Interviewer: What surface of the target does the binder cover?

Designer: A patch on acylphosphatase from Legionella pneumophila, mostly an acidic helix with some exposed hydrophobic side chains, plus a neighbouring strand. All structures and binding outcomes here are computed, not measured.

Interviewer: The target sequence is: MSNDLCMRCYISGRVQGVSYRASAQKMAKQLMITGWAKNLLDGRVEVFACGKEDKLDEFYIWLQQGPLNARVDVCTRENLPWEDYITFDVL

The starting design, a 79-residue minibinder, is: MFDVIVRQLDNLARYLRRRPAPSETVLQIAEINIRRAESALESGDGSPEDRRRLRSKLRRVRRRFRRARRAAARRARRR

The predicted pose of the binder on its target:
Amino acid sequence: MSNDLCMRCYISGRVQGVSYRASAQKMAKQLMITGWAKNLLDGRVEVFACGKEDKLDEFYIWLQQGPLNARVDVCTRENLPWEDYITFDVL
Amino acid sequence: MFDVIVRQLDNLARYLRRRPAPSETVLQIAEINIRRAESALESGDGSPEDRRRLRSKLRRVRRRFRRARRAAARRARRR
């Protein structure tokens, strides 16, 4: 059964300064996922993503890879109750 | 390096088990990671235990990737 929910992901590695957030936004829009992505002061990227469960699962696979120039060392995921967002923003 | 590749392969294997007809995006990511694993094994680096783990996960992902590619090919022929 497809359910709308959110997930929070923390991505570690060489993930800042490599267009990770812009690429994540592009992928999220293709998957009808809303939310946001932001750089953290400790060098990680934080992603909050809301959409259908199967699309979030696919997005999670993509987040573990990232764009060509990124090196993803760790990508964690926590599922959360659905929240209402209009688009997917780069913060 | 071996740990990151093994983890990515493990996640792909679990995903592909549940999704026998994944998107082209997932298929491309799987192929990239299969090639990374093959290259890592060809380099000769890593402990015997690490290399055994990598080979095991690679075998599983390859099997599921081939299944997924066959499913994609069948869909293309029906069009």

What do the binder mutations Q8->T and Y15->I do together?

Designer: Both sit in the first helix, where Q8 hydrogen-bonds to the backbone of target Q64 and Y15 rests against target D57, E58 and I61. The mutant is predicted to bind far worse, with no reliable placement. The shorter, branched side chains may not reach their partners, but either could be responsible.

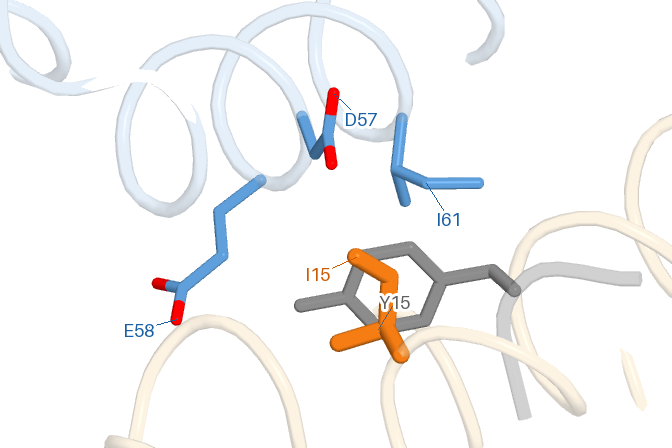
Y15->I near target D57, E58 and I61, with the old side chain gray, the new orange and target residues blue. In every panel, a dashed line is a polar contact in that particular model; the text counts only contacts that most of the models share.

Interviewer: What about N11->K, in the same helix?

Designer: N11 lies against target Q64 and hydrogen-bonds to it. Predicted binding is far worse, and no convincing complex emerges. Lysine may be too long for this spot.

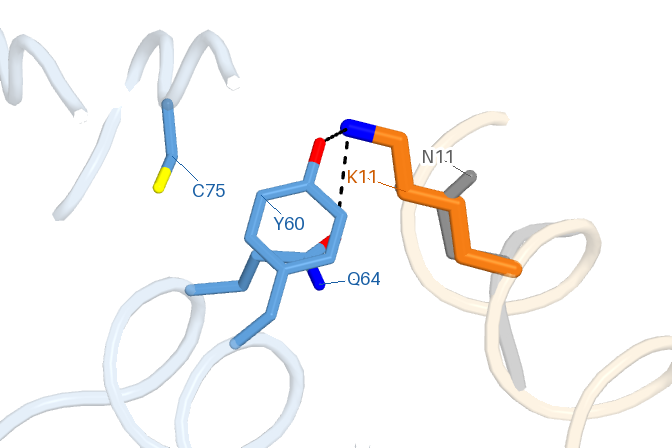
N11->K near target Y60, Q64 and C75.

Interviewer: And R7->E, N11->S, Y15->K and I32->W combined?

Designer: Besides N11 and Y15, this replaces R7, which hydrogen-bonds to the backbone of target D73, and second-helix I32, which grazes target Q65. The mutant is predicted to bind far worse, and its position is uncertain. Losing the ring or putting glutamate near an aspartate could each hurt.

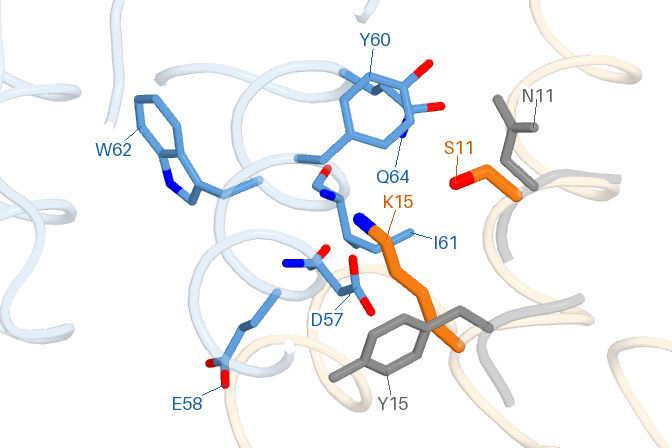
Y15->K and N11->S, overlaid on the earlier pose, near target D57, E58, I61 and Q64.

Interviewer: How do V4->A and R19->V fare?

Designer: First-helix V4 leans on target D73, while loop residue R19 touches target D54 and forms a salt bridge with D57. Predicted binding is about the same, so the start remains the running best. A4 only brushes the strand and V19 has no lasting contact, suggesting that neither original contact is essential.

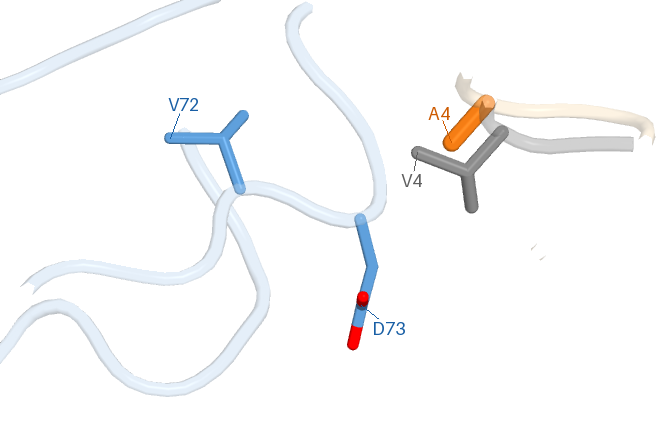
V4->A near target V72 and D73.

Interviewer: What happens with L12->M?

Designer: L12, in the first helix, sits against target I61. With methionine, the design is predicted to bind worse. M12 hardly reaches I61, and binder N33 loses its hydrogen bond to target Q65. Leucine's branched shape probably fits better.

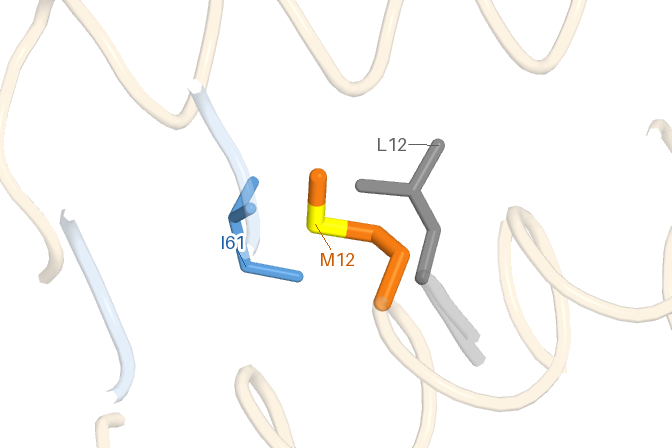
L12->M near target I61.

Interviewer: And Q8->K alone?

Designer: That replaces the glutamine bonded to the backbone of target Q64. This mutant is predicted to bind better and becomes the running best. K8 hydrogen-bonds to the backbones of both Q64 and V72, so its long reach and charged tip probably help tie the binder to helix and strand together.

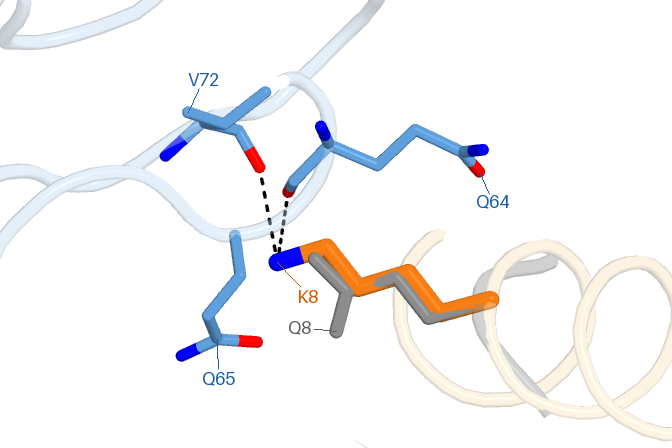
Q8->K near target Q64, Q65 and V72.

Interviewer: What does Y15->R do?

Designer: It removes the ring lying across target D57, E58 and I61. The prediction is far worse binding, with no dependable pose. Although arginine complements the acids in charge, it apparently cannot replace the ring's packing.

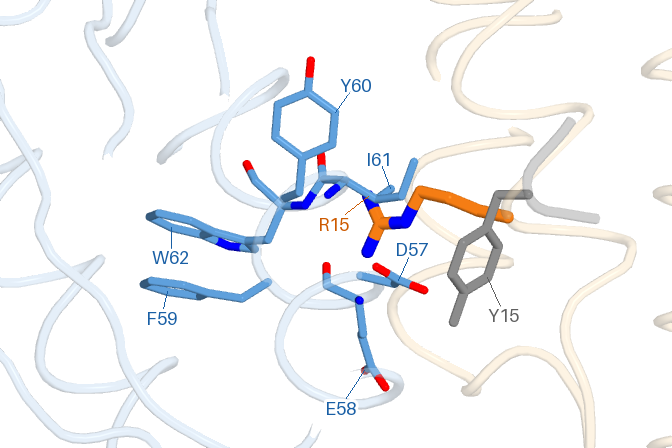
Y15->R, overlaid on the earlier pose, near target D57, E58 and I61.

Interviewer: How about N11->S with R18->K?

Designer: N11 bonds to target Q64, and R18, further along the helix, forms a salt bridge with target D57. The pair is predicted to bind better, and both mutations join the running best. S11 keeps the hydrogen bond with less packing, and K18 keeps the bridge. The contacts don't explain the gain or show which mutation supplies it.

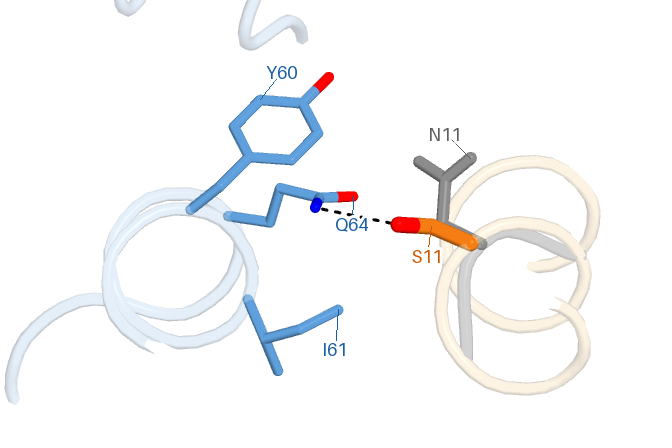
N11->S near target Y60, I61 and Q64.

Interviewer: And Y15->F with I29->T?

Designer: Y15 covers target D57, E58 and I61, while second-helix I29 nestles against target I61, W62 and Q65. This mutant is predicted to bind far worse. F15 retains tyrosine's partners, but T29 loses W62, which points toward the smaller, more polar threonine as the cause.

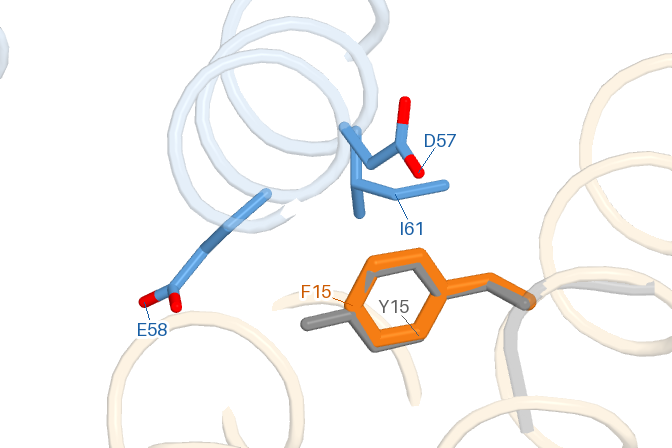
Y15->F near target D57, E58 and I61.

Interviewer: What if Y15->F comes with I32->V instead?

Designer: Here the ring's companion mutation replaces an isoleucine that only skims target Q65. Predicted binding is essentially unchanged, and the running best stays. F15 and V32 keep the old contacts. The tyrosine hydroxyl therefore seems dispensable, strengthening the suspicion against I29->T.

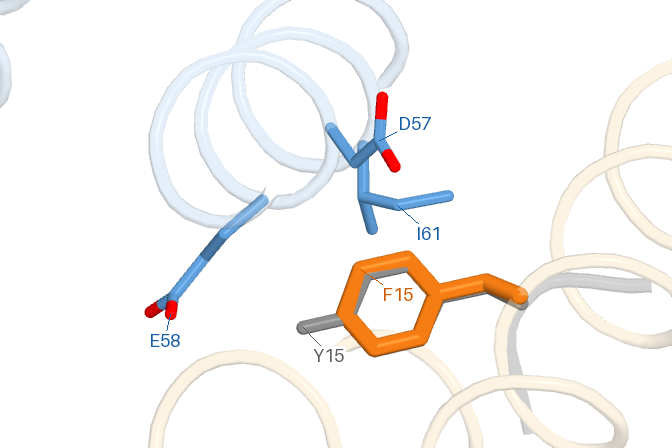
Y15->F beside target D57, E58 and I61.

Interviewer: What comes of S23->Y?

Designer: S23, in the loop before the second helix, hydrogen-bonds to target E58. The mutant is predicted to bind worse. Y23 finds no lasting partner, probably because its hydroxyl sits too far out to replace serine's.

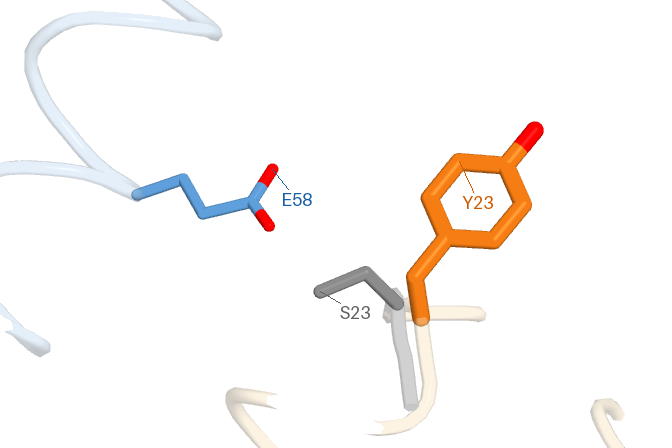
S23->Y near target E58.

Interviewer: And R19->Y, A21->V, I32->H and A68->S together?

Designer: R19 touches target D54 and pairs with D57, and I32 grazes target Q65. A21 in the loop and A68 in the third helix have no steady target contact. Predicted binding is better, and all four enter the running best. Y19 lies against D54 and D57 and hydrogen-bonds to D57, while H32 hydrogen-bonds to Q65. V21 and S68 still lack partners. The new bonds may explain the gain, but no mutation is isolated.

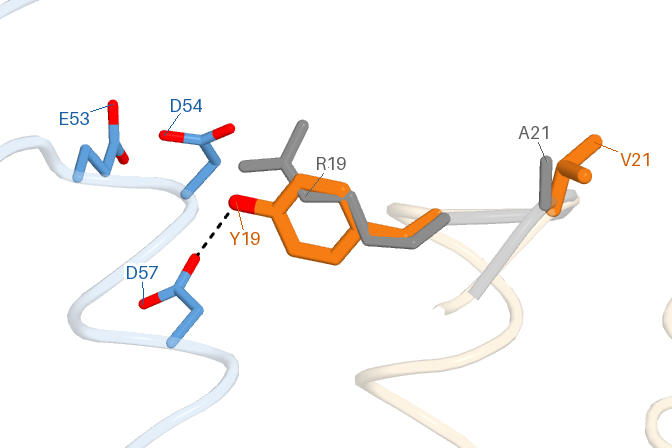
R19->Y and A21->V, with target E53, D54 and D57.

Interviewer: What about R7->N, S11->T, Y15->N and I29->Q?

Designer: R7 and S11 bond to target D73 and Q64 respectively, while Y15 and I29 both press on target I61. The mutant is predicted to bind far worse. The binder shifts, with N7 meeting target R71 and V72, and T11 touching Q64 and Q65. N15 barely reaches I61, and both Q29 and binder L12 lose it. New polar contacts apparently cannot replace that hydrophobic packing.

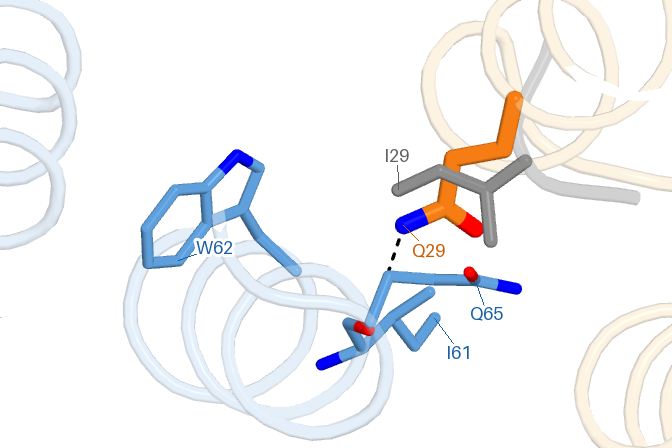
I29->Q near target I61, W62 and Q65.

Interviewer: And S11->P, Y15->E, S23->A and I29->G?

Designer: These replace the serines bonded to target Q64 and E58, plus the ring and isoleucine on target I61. Far worse binding is predicted, with no trustworthy placement. Proline and glycine can destabilize helices, and glutamate would face acids, so several causes are plausible.

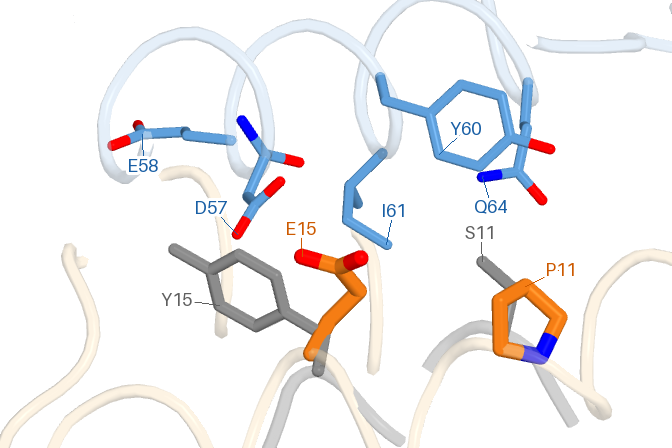
Y15->E and S11->P, overlaid on the earlier pose, near target D57, E58, I61 and Q64.

Interviewer: How do V4->L, L12->M, Y19->F and H32->L turn out?

Designer: V4 and L12 rest on target D73 and I61, while Y19 and H32 hydrogen-bond to target D57 and Q65. The combination is predicted to bind far worse. All four still touch their partners, but those hydrogen bonds vanish, and binder R36 replaces N33 in bonding to Q65. The lost bonds may add to the cost methionine showed alone.

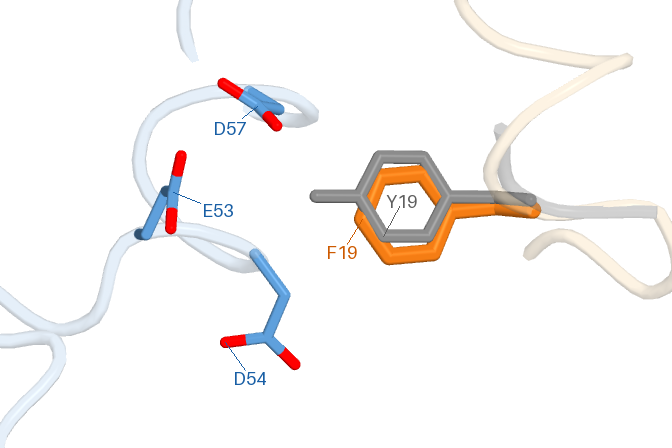
Y19->F near target E53, D54 and D57.

Interviewer: What about V6->A, T25->I, H32->E and R60->V?

Designer: Second-helix T25 brushes target M27, E58 and W62, and H32 bonds to target Q65. Binder V6 and R60, in the first and third helices, have no steady contact. Predicted binding hardly changes, so none is kept. I25 settles against M27, while E32 only grazes Q65. These effects may cancel, or both may be small.

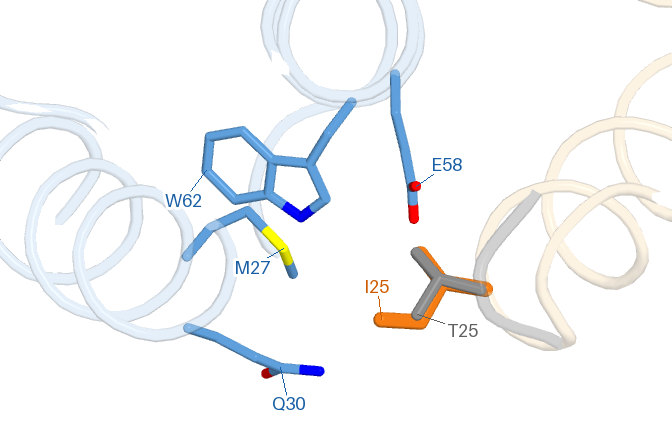
T25->I near target M27, Q30, E58 and W62.

Interviewer: And Q28->A with R75->A?

Designer: These binder residues, in the second and third helices, make no lasting target contact. The mutant is predicted to bind about as well as the running best, which stays. Neither alanine engages the target, consistent with positions outside the interface.

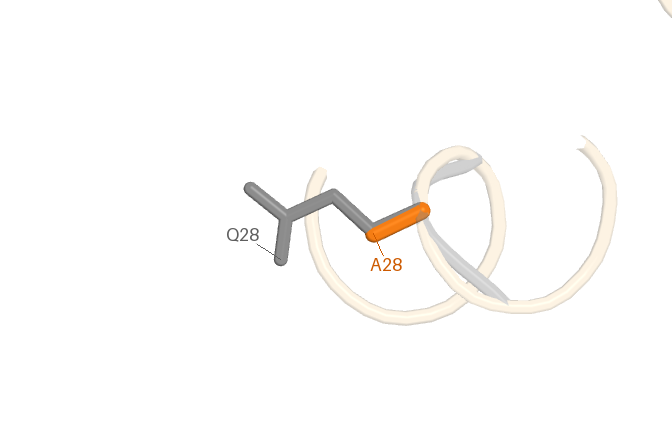
Q28->A, with no target residue close enough to draw.

Interviewer: What do R7->I, L12->I, Y19->R and S23->I do?

Designer: R7, Y19 and S23 hydrogen-bond to target D73, D57 and E58 respectively, and L12 touches target I61. Predicted binding is far worse, without a credible pose. Arginine occupied position 19 in earlier designs, so the isoleucines are likelier causes, since they cannot form side-chain hydrogen bonds and they reshape the packing.

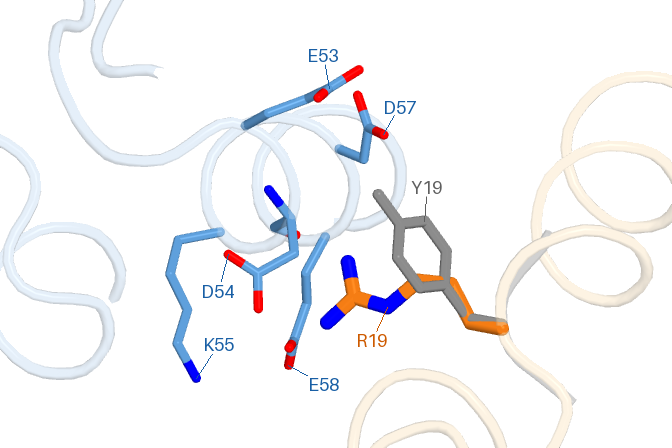
Y19->R, overlaid on the earlier pose, near target D54, D57 and E58.

Interviewer: Which design is best overall?

Designer: The one carrying Q8->K, N11->S, R18->K, R19->Y, A21->V, I32->H and A68->S. It is predicted to bind far better than the start, with a confidently modelled interface.

Its sequence is: MFDVIVRKLDSLARYLRKYPVPSETVLQIAEHNIRRAESALESGDGSPEDRRRLRSKLRRVRRRFRRSRRAAARRARRR

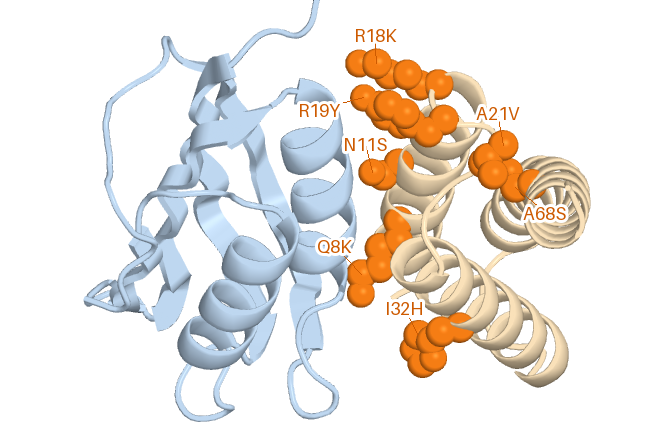
The whole final complex, with the target pale blue, the binder pale orange and side chains that differ from the start as orange spheres.

Interviewer: So what does this target want from a binder?

Designer: The predictions favor hydrophobic packing around target I61, from leucine at binder position 12, an aromatic ring at 15 and isoleucine at 29, which also reaches target W62. Around that core, they favor lysine at 8 for the target's Q64 and V72 backbones, and a small polar residue at 11 for Q64. Serine at 23 suits target E58.

The best design also uses R7 for the target's D73 backbone, K18 and Y19 for its acidic patch, and H32 and N33 for its Q65, though their individual contributions are unresolved. The predictions argue against lysine at 11, methionine at 12, tyrosine at 23, a non-aromatic residue at 15 and, less directly, a small or polar residue at 29.